Biochemist: The target is 2,3-diphosphoglycerate-dependent phosphoglycerate mutase from Bacillota.

Target sequence: MGNKVTIYFIRHGETYLNKYKKMQGWSDAPLTQKGEEDAIATGKRLENEKFDVIYTSDLGRTIRTANLILAENTYRDETKIIPTYEFRETFYGSLDGSFCDYVYGKVAKNKNIEVRDIFTTLSLDEIALAIKDVDQANEAETQKEVESRLNKGLEMILNKHQDDSKLMVVTHGNVIRTIVHMVDETIPVKQELKNSGVTTITYENGVGKVVAFNE

Starting minibinder: MKKYTLEELDQMAKNAFDISVIMDGNEKYKNLTWEELKKDEEGFKEFLKEFKELYPDLHKQYTEKIGL

Folding the sequences together gives this model.
Amino acid sequence: MGNKVTIYFIRHGETYLNKYKKMQGWSDAPLTQKGEEDAIATGKRLENEKFDVIYTSDLGRTIRTANLILAENTYRDETKIIPTYEFRETFYGSLDGSFCDYVYGKVAKNKNIEVRDIFTTLSLDEIALAIKDVDQANEAETQKEVESRLNKGLEMILNKHQDDSKLMVVTHGNVIRTIVHMVDETIPVKQELKNSGVTTITYENGVGKVVAFNE
Amino acid sequence: MKKYTLEELDQMAKNAFDISVIMDGNEKYKNLTWEELKKDEEGFKEFLKEFKELYPDLHKQYTEKIGL
């Protein structure tokens, strides 16, 4: 039966690992002051929107961001925040928490390209595999593994919610890029996501449509 | 403490520059090559401050070898 669910995907606020250009997958850090201010500003922009529920990943940076957003909302006393493993950022294995230029330097060397060209010449799948190839522990997630658990997470929440539901999901950069790409491959997804940026996807009968990306 | 050659330090600084461009969306550096940045006295000085914040030991070795 026709069932419409609208999901607002929001990237967490800036953390200290972002500020210092570290691979922030499952490693976690507090939000910076700017990260908190941007989350509060997003919360104020959405203050009169009613969300049936807010999902996050189970990583602290998304939970903190969701709490800051919700604190500004007029419906805050009726809205729950539900941490959800499936919405975690990509795991980078033994490279998680390492400096980005160290990791991408190794990738670039192995691919015989420049670091700057990684995101213009390689697909999301190829980037994840290239990182996994230089992860000595061989524990970094492939893009297919990320897609698989994101699909499970989306299926779970879409099965729980019906009839013009509006949800928020506070999550991570590569998660949002991946979900947008899974819904519409024609949308370029490797641009940096804006602070306070909101990505809106409607799902009707299990079929997603990107309404807004990184706004 | 590991010592690097100038060639290695230059490549490490270049990698950090490339990361800054792609992750920060730095519009003023977006169309500059590494060699063009190094010739831009003010731009290179600004970059070196950022490089020092992230990699103080590499910055020290690099600036000593390039005469800064």

Structural biologist: The structures and outcomes we discuss are all computed rather than measured, so real binding may differ.

Biochemist: Does I19Q cost us anything in binding to the target?

Structural biologist: Yes, a great deal of predicted binding is lost. Ile19, in the binder's first helix, nestles against the target's Cys100, Asp101, Tyr104 and Val115. With glutamine there, the binder has no reliable placement. That patch is largely nonpolar, so burying an amide probably sacrifices hydrogen bonds to water without replacing them.

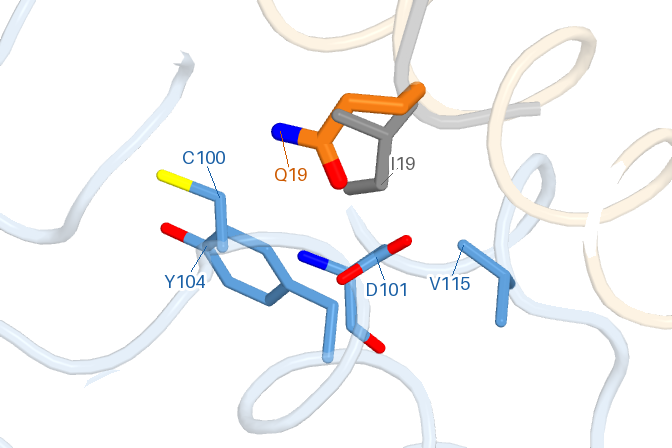
I19Q is shown with the old side chain in gray, the new one in orange, and target residues Cys100, Asp101, Tyr104 and Val115 in blue. Here and below, any dashes link polar atoms that lie close in one sampled model; the discussion ignores those that don't recur across predictions.

Biochemist: I'm worried F17D might wreck binding. Should I be?

Structural biologist: Yes, binding is predicted to worsen sharply. Phe17, in the binder's first helix, only grazes the target's Arg116, yet aspartate leaves the complex uncertain. So small a contact doesn't explain the loss. The ring may support the binder's own fold, which a short, charged side chain would do poorly.

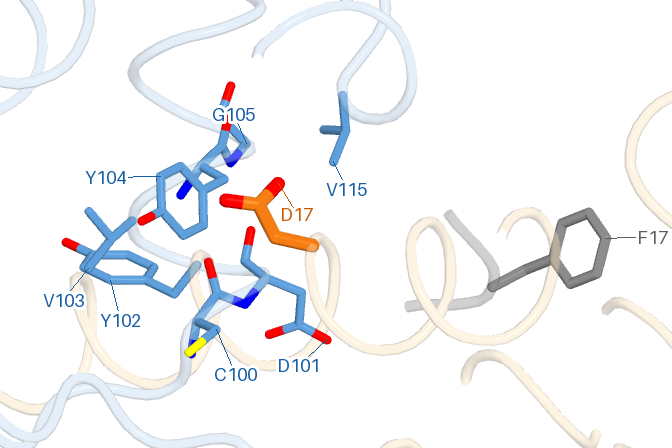
The F17D variant is laid onto the earlier design's pose, with target residues Cys100 through Gly105 and Val115.

Biochemist: Is I22L deleterious to binding of the target?

Structural biologist: Yes, it is predicted to be deleterious. Ile22, in the binder's first helix, rests against the target's Arg116 and Phe119, whereas the leucine variant finds no convincing fit. The two side chains are similarly greasy and equal in size, so I suspect that leucine's branching, farther from the backbone, is awkward here.

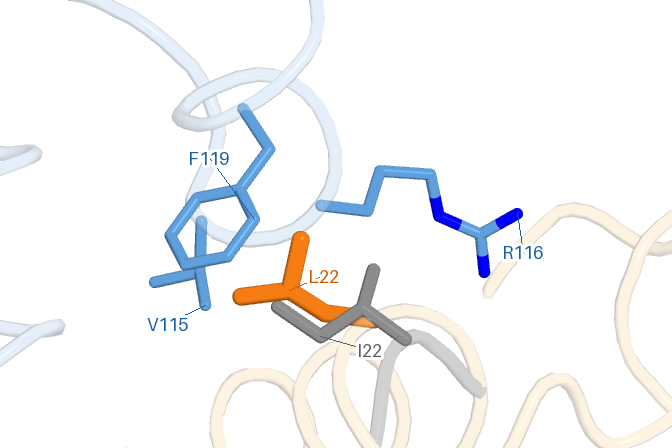
I22L is shown with target residues Val115, Arg116 and Phe119.

Biochemist: Do we pay anything in binding for Q11E?

Structural biologist: No cost; predicted binding holds. Neither glutamine nor glutamate at this first-helix position keeps a steady contact with the target, which probably explains the tolerance. The binder's Lys30 loses its backbone hydrogen bond to the target's Arg116 without evident penalty. The starting design remains the current lead.

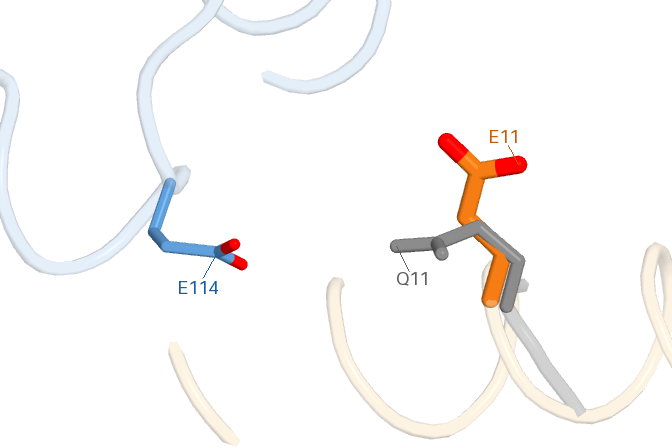
Q11E is shown with target residue Glu114.

Biochemist: Should I worry that D18N might wreck binding?

Structural biologist: Yes, binding is expected to worsen. Asp18, in the binder's first helix, lies against the target's Val115 and Arg116 and forms a salt bridge with that arginine, though it also sits near the target's negative Glu114. With asparagine, the binding position becomes uncertain. Removing the charge should ease the repulsion, but it also gives up the salt bridge, apparently without enough in return.

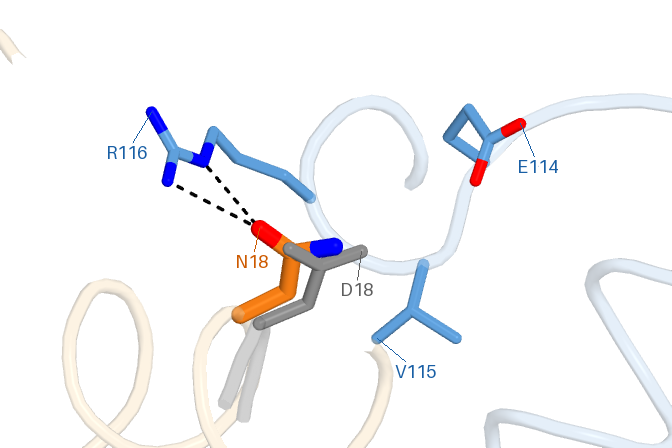
D18N is shown with target residues Glu114, Val115 and Arg116.

Biochemist: Is D18F deleterious to binding?

Structural biologist: Yes, deleterious in the prediction, and no dependable complex emerges. Phenylalanine cannot reproduce the aspartate's salt bridge to the target's Arg116. A bulky ring with no hydrogen-bonding groups is probably a poor match for a site flanked by that arginine and Glu114.

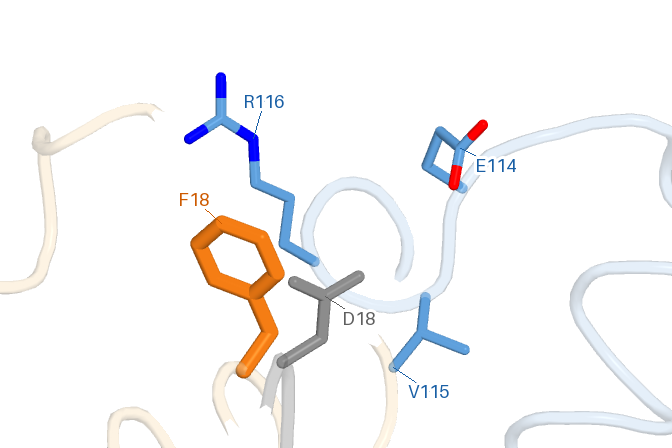
D18F is shown with target residues Glu114, Val115 and Arg116.

Biochemist: Does Y55A cost us any binding?

Structural biologist: No, modelled binding stays about the same. Tyr55, in a binder loop, leans on the target's Phe99 and Asp101 and hydrogen-bonds to the aspartate. Alanine keeps none of those contacts, which suggests that tyrosine brings little net benefit despite looking well engaged. The current lead keeps its tyrosine.

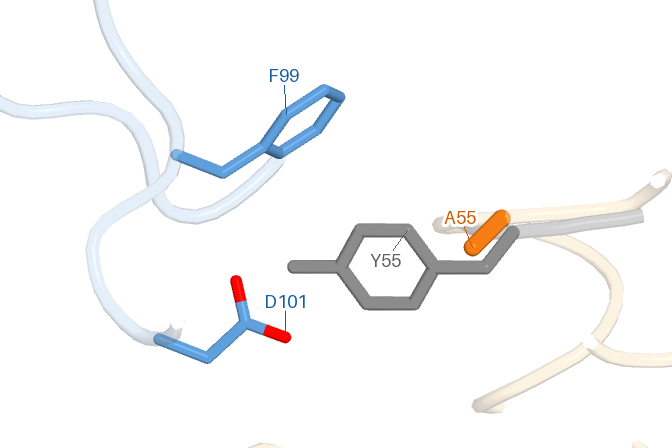
Y55A is shown with target residues Phe99 and Asp101.

Biochemist: I'm concerned F17N might ruin binding. Should I be?

Structural biologist: Yes, predicted binding is far worse. The binder's Phe17 has only a glancing contact with the target's Arg116, but with asparagine the binder cannot be placed with confidence. Since neutral asparagine fares badly just as aspartate does, losing the large hydrophobic ring seems a likelier cause than adding a charge.

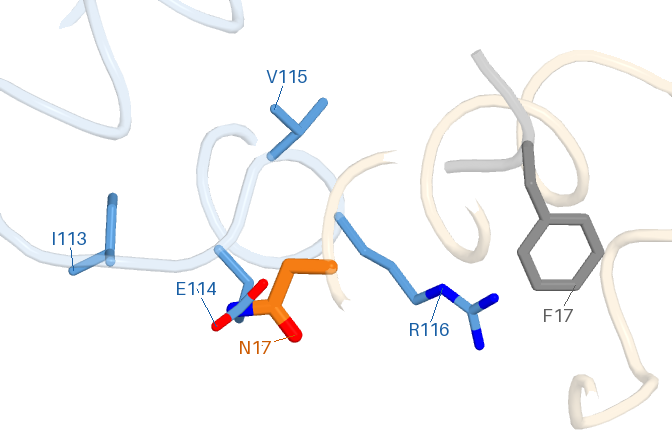
The F17N variant is laid onto the earlier design's pose, with target residues Ile113, Glu114, Val115 and Arg116.

Biochemist: Is D18E harmful to binding of the target?

Structural biologist: No, it is predicted to be neutral. Glutamate stays against the target's Val115 and Arg116 and, being one carbon longer, hydrogen-bonds to their backbone. However, the salt bridge goes, the binder's Val21 loses contact with Arg116, and the negative charge remains near the target's Glu114. The gains and losses may cancel, and the current lead stands.

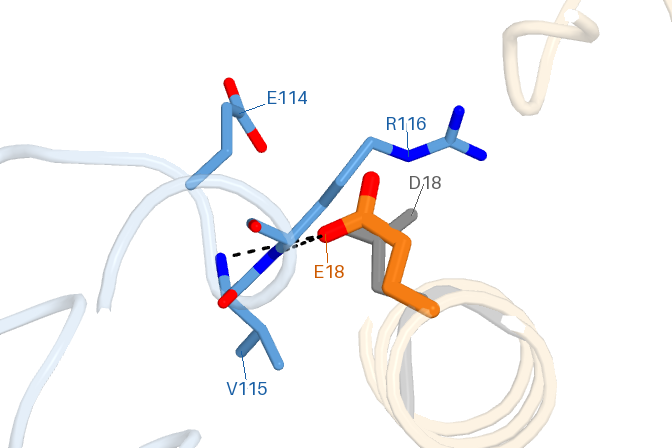
D18E is shown with target residues Glu114, Val115 and Arg116.

Biochemist: Does D18Q cost us anything in binding?

Structural biologist: No, it gains predicted binding, and this variant becomes the current lead. Glutamine sits against the target's Val115 and Arg116, hydrogen-bonds to their backbone, and makes a hydrogen bond to Glu114 where aspartate faces a like charge. The salt bridge to Arg116 is lost, as is the binder's Val21 contact with it, while the binder's Glu50 gains a salt bridge to the target's Lys21.

I infer that length and neutrality matter together at position 18. Asparagine has the amide without the reach, glutamate has the reach but keeps the charge, and glutamine meets both needs.

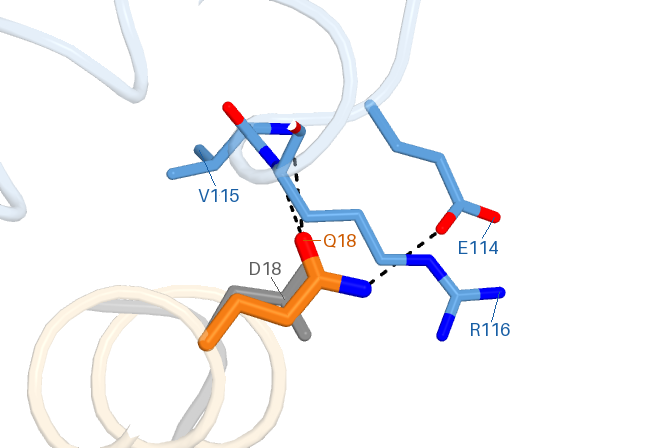
D18Q is shown with target residues Glu114, Val115 and Arg116.

Biochemist: I'm worried that adding Y55H might wreck binding. Should I be?

Structural biologist: No, it is predicted to enhance binding greatly, so the current lead now carries D18Q and Y55H. Like tyrosine, histidine in this loop lies against the target's Phe99 and Asp101 and hydrogen-bonds to Asp101. Elsewhere, the binder's Leu54 gains contact with Phe99, and its Ile22 loses contact with the target's Arg116.

Such similar contacts don't account for so large a gain. Perhaps the smaller ring offers the aspartate a better-placed donor while letting the neighboring leucine settle in.

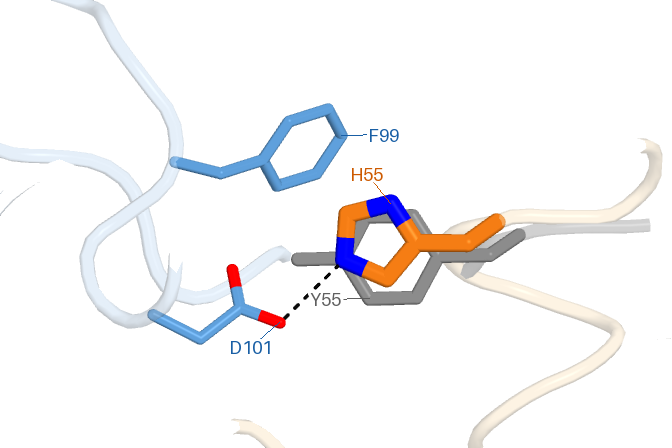
Y55H is shown with target residues Phe99 and Asp101.

Biochemist: Is I22N deleterious to binding?

Structural biologist: No, it is computed to be neutral against the current lead, which stays. Asparagine meets the target's Phe119 as isoleucine does, and the binder's Ile19 now reaches that ring too. Meanwhile, the binder's Met23 loses contact with target Cys100, its Leu32 loses a backbone hydrogen bond to target Arg116, and its Lys28 approaches the like-charged target Lys21. Shape may matter more than greasiness at position 22, although the leucine result comes from a different background.

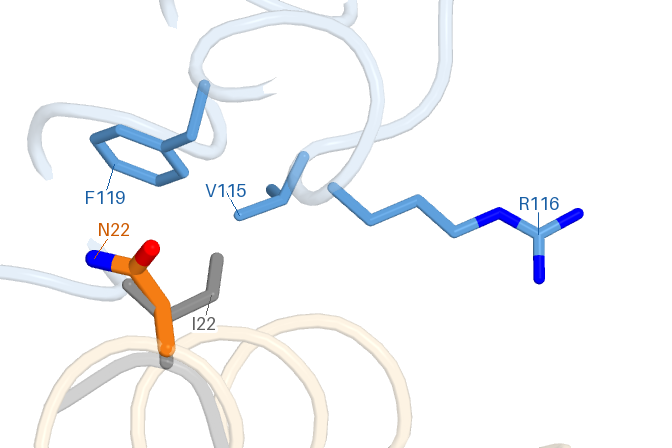
I22N is shown with target residues Val115, Arg116 and Phe119.

Biochemist: Is there a binding cost to E50Y?

Structural biologist: No cost; binding is expected to hold, and the current lead is unchanged. Glu50, in the binder's third helix, forms a salt bridge with the target's Lys21, which tyrosine merely brushes. The binder's Leu54 shifts from the target's Tyr20 to Lys21, and its Ile22 picks up the target's Val115. Either the salt bridge is worth little, as is common when water competes for the charges, or the new packing compensates.

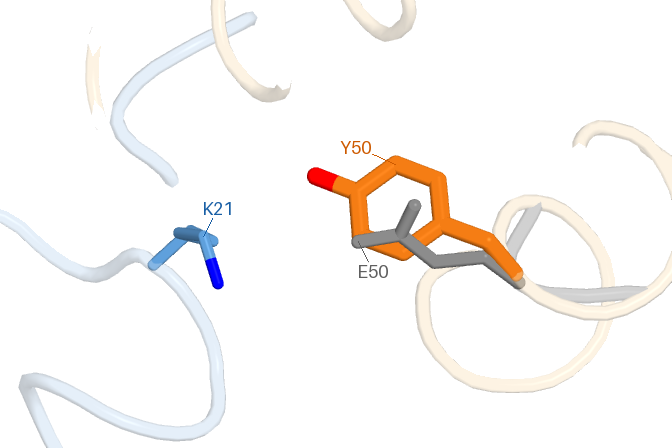
E50Y is shown with target residue Lys21.

Biochemist: Should I be worried about W34E wrecking binding?

Structural biologist: Yes, predicted binding falls steeply. Trp34, in the binder's second helix, hardly reaches the target's Arg116, yet the glutamate variant has no trustworthy bound arrangement. The direct contact doesn't explain that. Tryptophan may help hold the binder's helices together, and a charge in its place could disturb the scaffold that presents the interface.

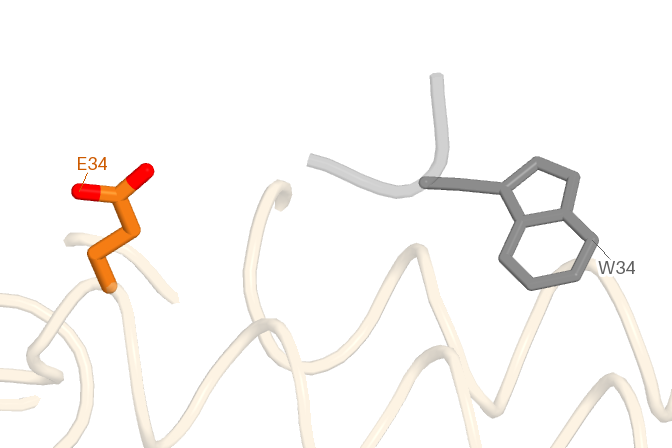
The W34E variant is laid onto the earlier design's pose, with no target residue close enough to be drawn.

Biochemist: Is D24G detrimental to binding?

Structural biologist: No, it is neutral in the prediction, and the current lead stays. Asp24, in the binder's first helix, makes a salt bridge to the target's Lys21. Glycine has no lasting target contact, while the binder's Ile22 gains one with the target's Val115. This charge pair seems dispensable, perhaps because the binder's Glu50 still partners the same lysine.

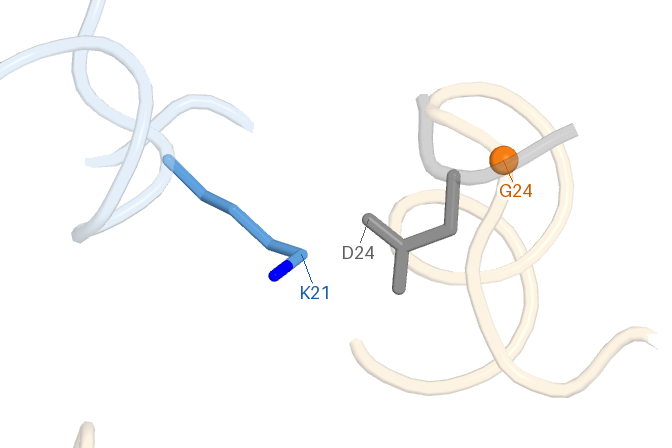
D24G is shown with target residue Lys21.

Biochemist: Does I19M cost us anything in binding?

Structural biologist: No, predicted binding holds. Methionine keeps isoleucine's contacts with the target's Cys100, Asp101, Tyr104 and Val115 and extends to Phe119, while the binder's Ile22 also meets Val115. Set beside the glutamine result, this suggests that the patch needs a hydrophobic side chain but allows some freedom of shape. The added contacts bring no clear advantage, so the current lead keeps isoleucine.

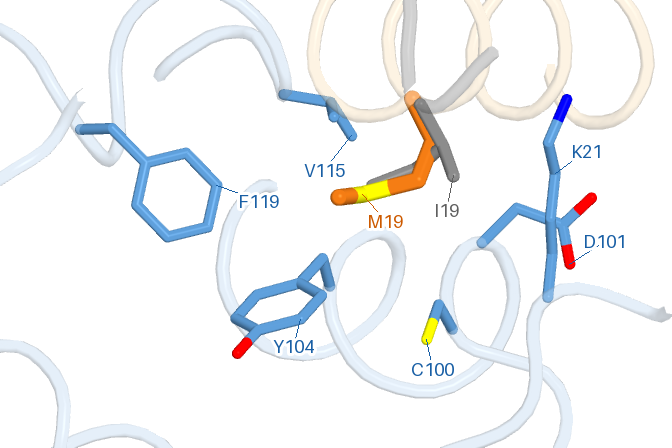
I19M is shown with target residues Lys21, Cys100, Asp101, Tyr104, Val115 and Phe119.

Biochemist: I'm worried L54I might spoil binding. Should I be?

Structural biologist: No, it seems to leave predicted binding alone, and it isn't carried forward. Leu54, in the binder's third helix, touches the target's Tyr20 and Phe99. Isoleucine keeps Phe99 and trades Tyr20 for the target's Lys21, probably exchanging one modest packing contact for another.

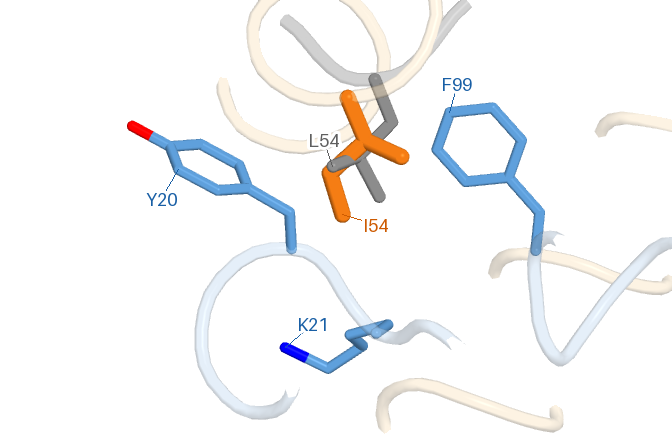
L54I is shown with target residues Tyr20, Lys21 and Phe99.

Biochemist: Which variant comes out best overall?

Structural biologist: The one carrying the replacements D18Q and Y55H. It is predicted to bind far better than the starting design, and its interface is modelled with confidence.

Its sequence is: MKKYTLEELDQMAKNAFQISVIMDGNEKYKNLTWEELKKDEEGFKEFLKEFKELHPDLHKQYTEKIGL

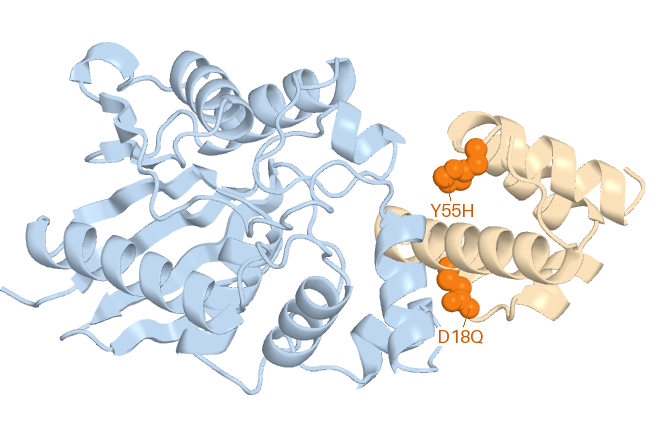
The whole final complex is shown with the target in pale blue, the binder in pale orange, and the side chains changed by D18Q and Y55H as orange spheres.

Biochemist: So what does this target want from a binder?

Structural biologist: The predictions favor a first helix that combines hydrophobic packing with well-placed hydrogen bonds. Binder position 19 does best with isoleucine or methionine against the target's Cys100, Asp101, Tyr104 and Val115. At position 18 they favor glutamine, apparently because it reaches the backbone of the target's Val115 and Arg116 and can also bond to Glu114. At loop position 55 they strongly favor histidine against the target's Phe99 and Asp101, though the reason is unclear.

There is more latitude elsewhere. Binder position 22 accepts isoleucine or asparagine beside the target's Phe119, and position 54 accepts leucine or isoleucine beside its Phe99. Either salt bridge to the target's Lys21 can go on its own, but losing both is untested.

The predictions argue against glutamine at binder position 19, asparagine or phenylalanine at 18, and leucine at 22. They also favor keeping the binder's aromatic Phe17 and Trp34, which scarcely meet the target but may hold the binder in shape.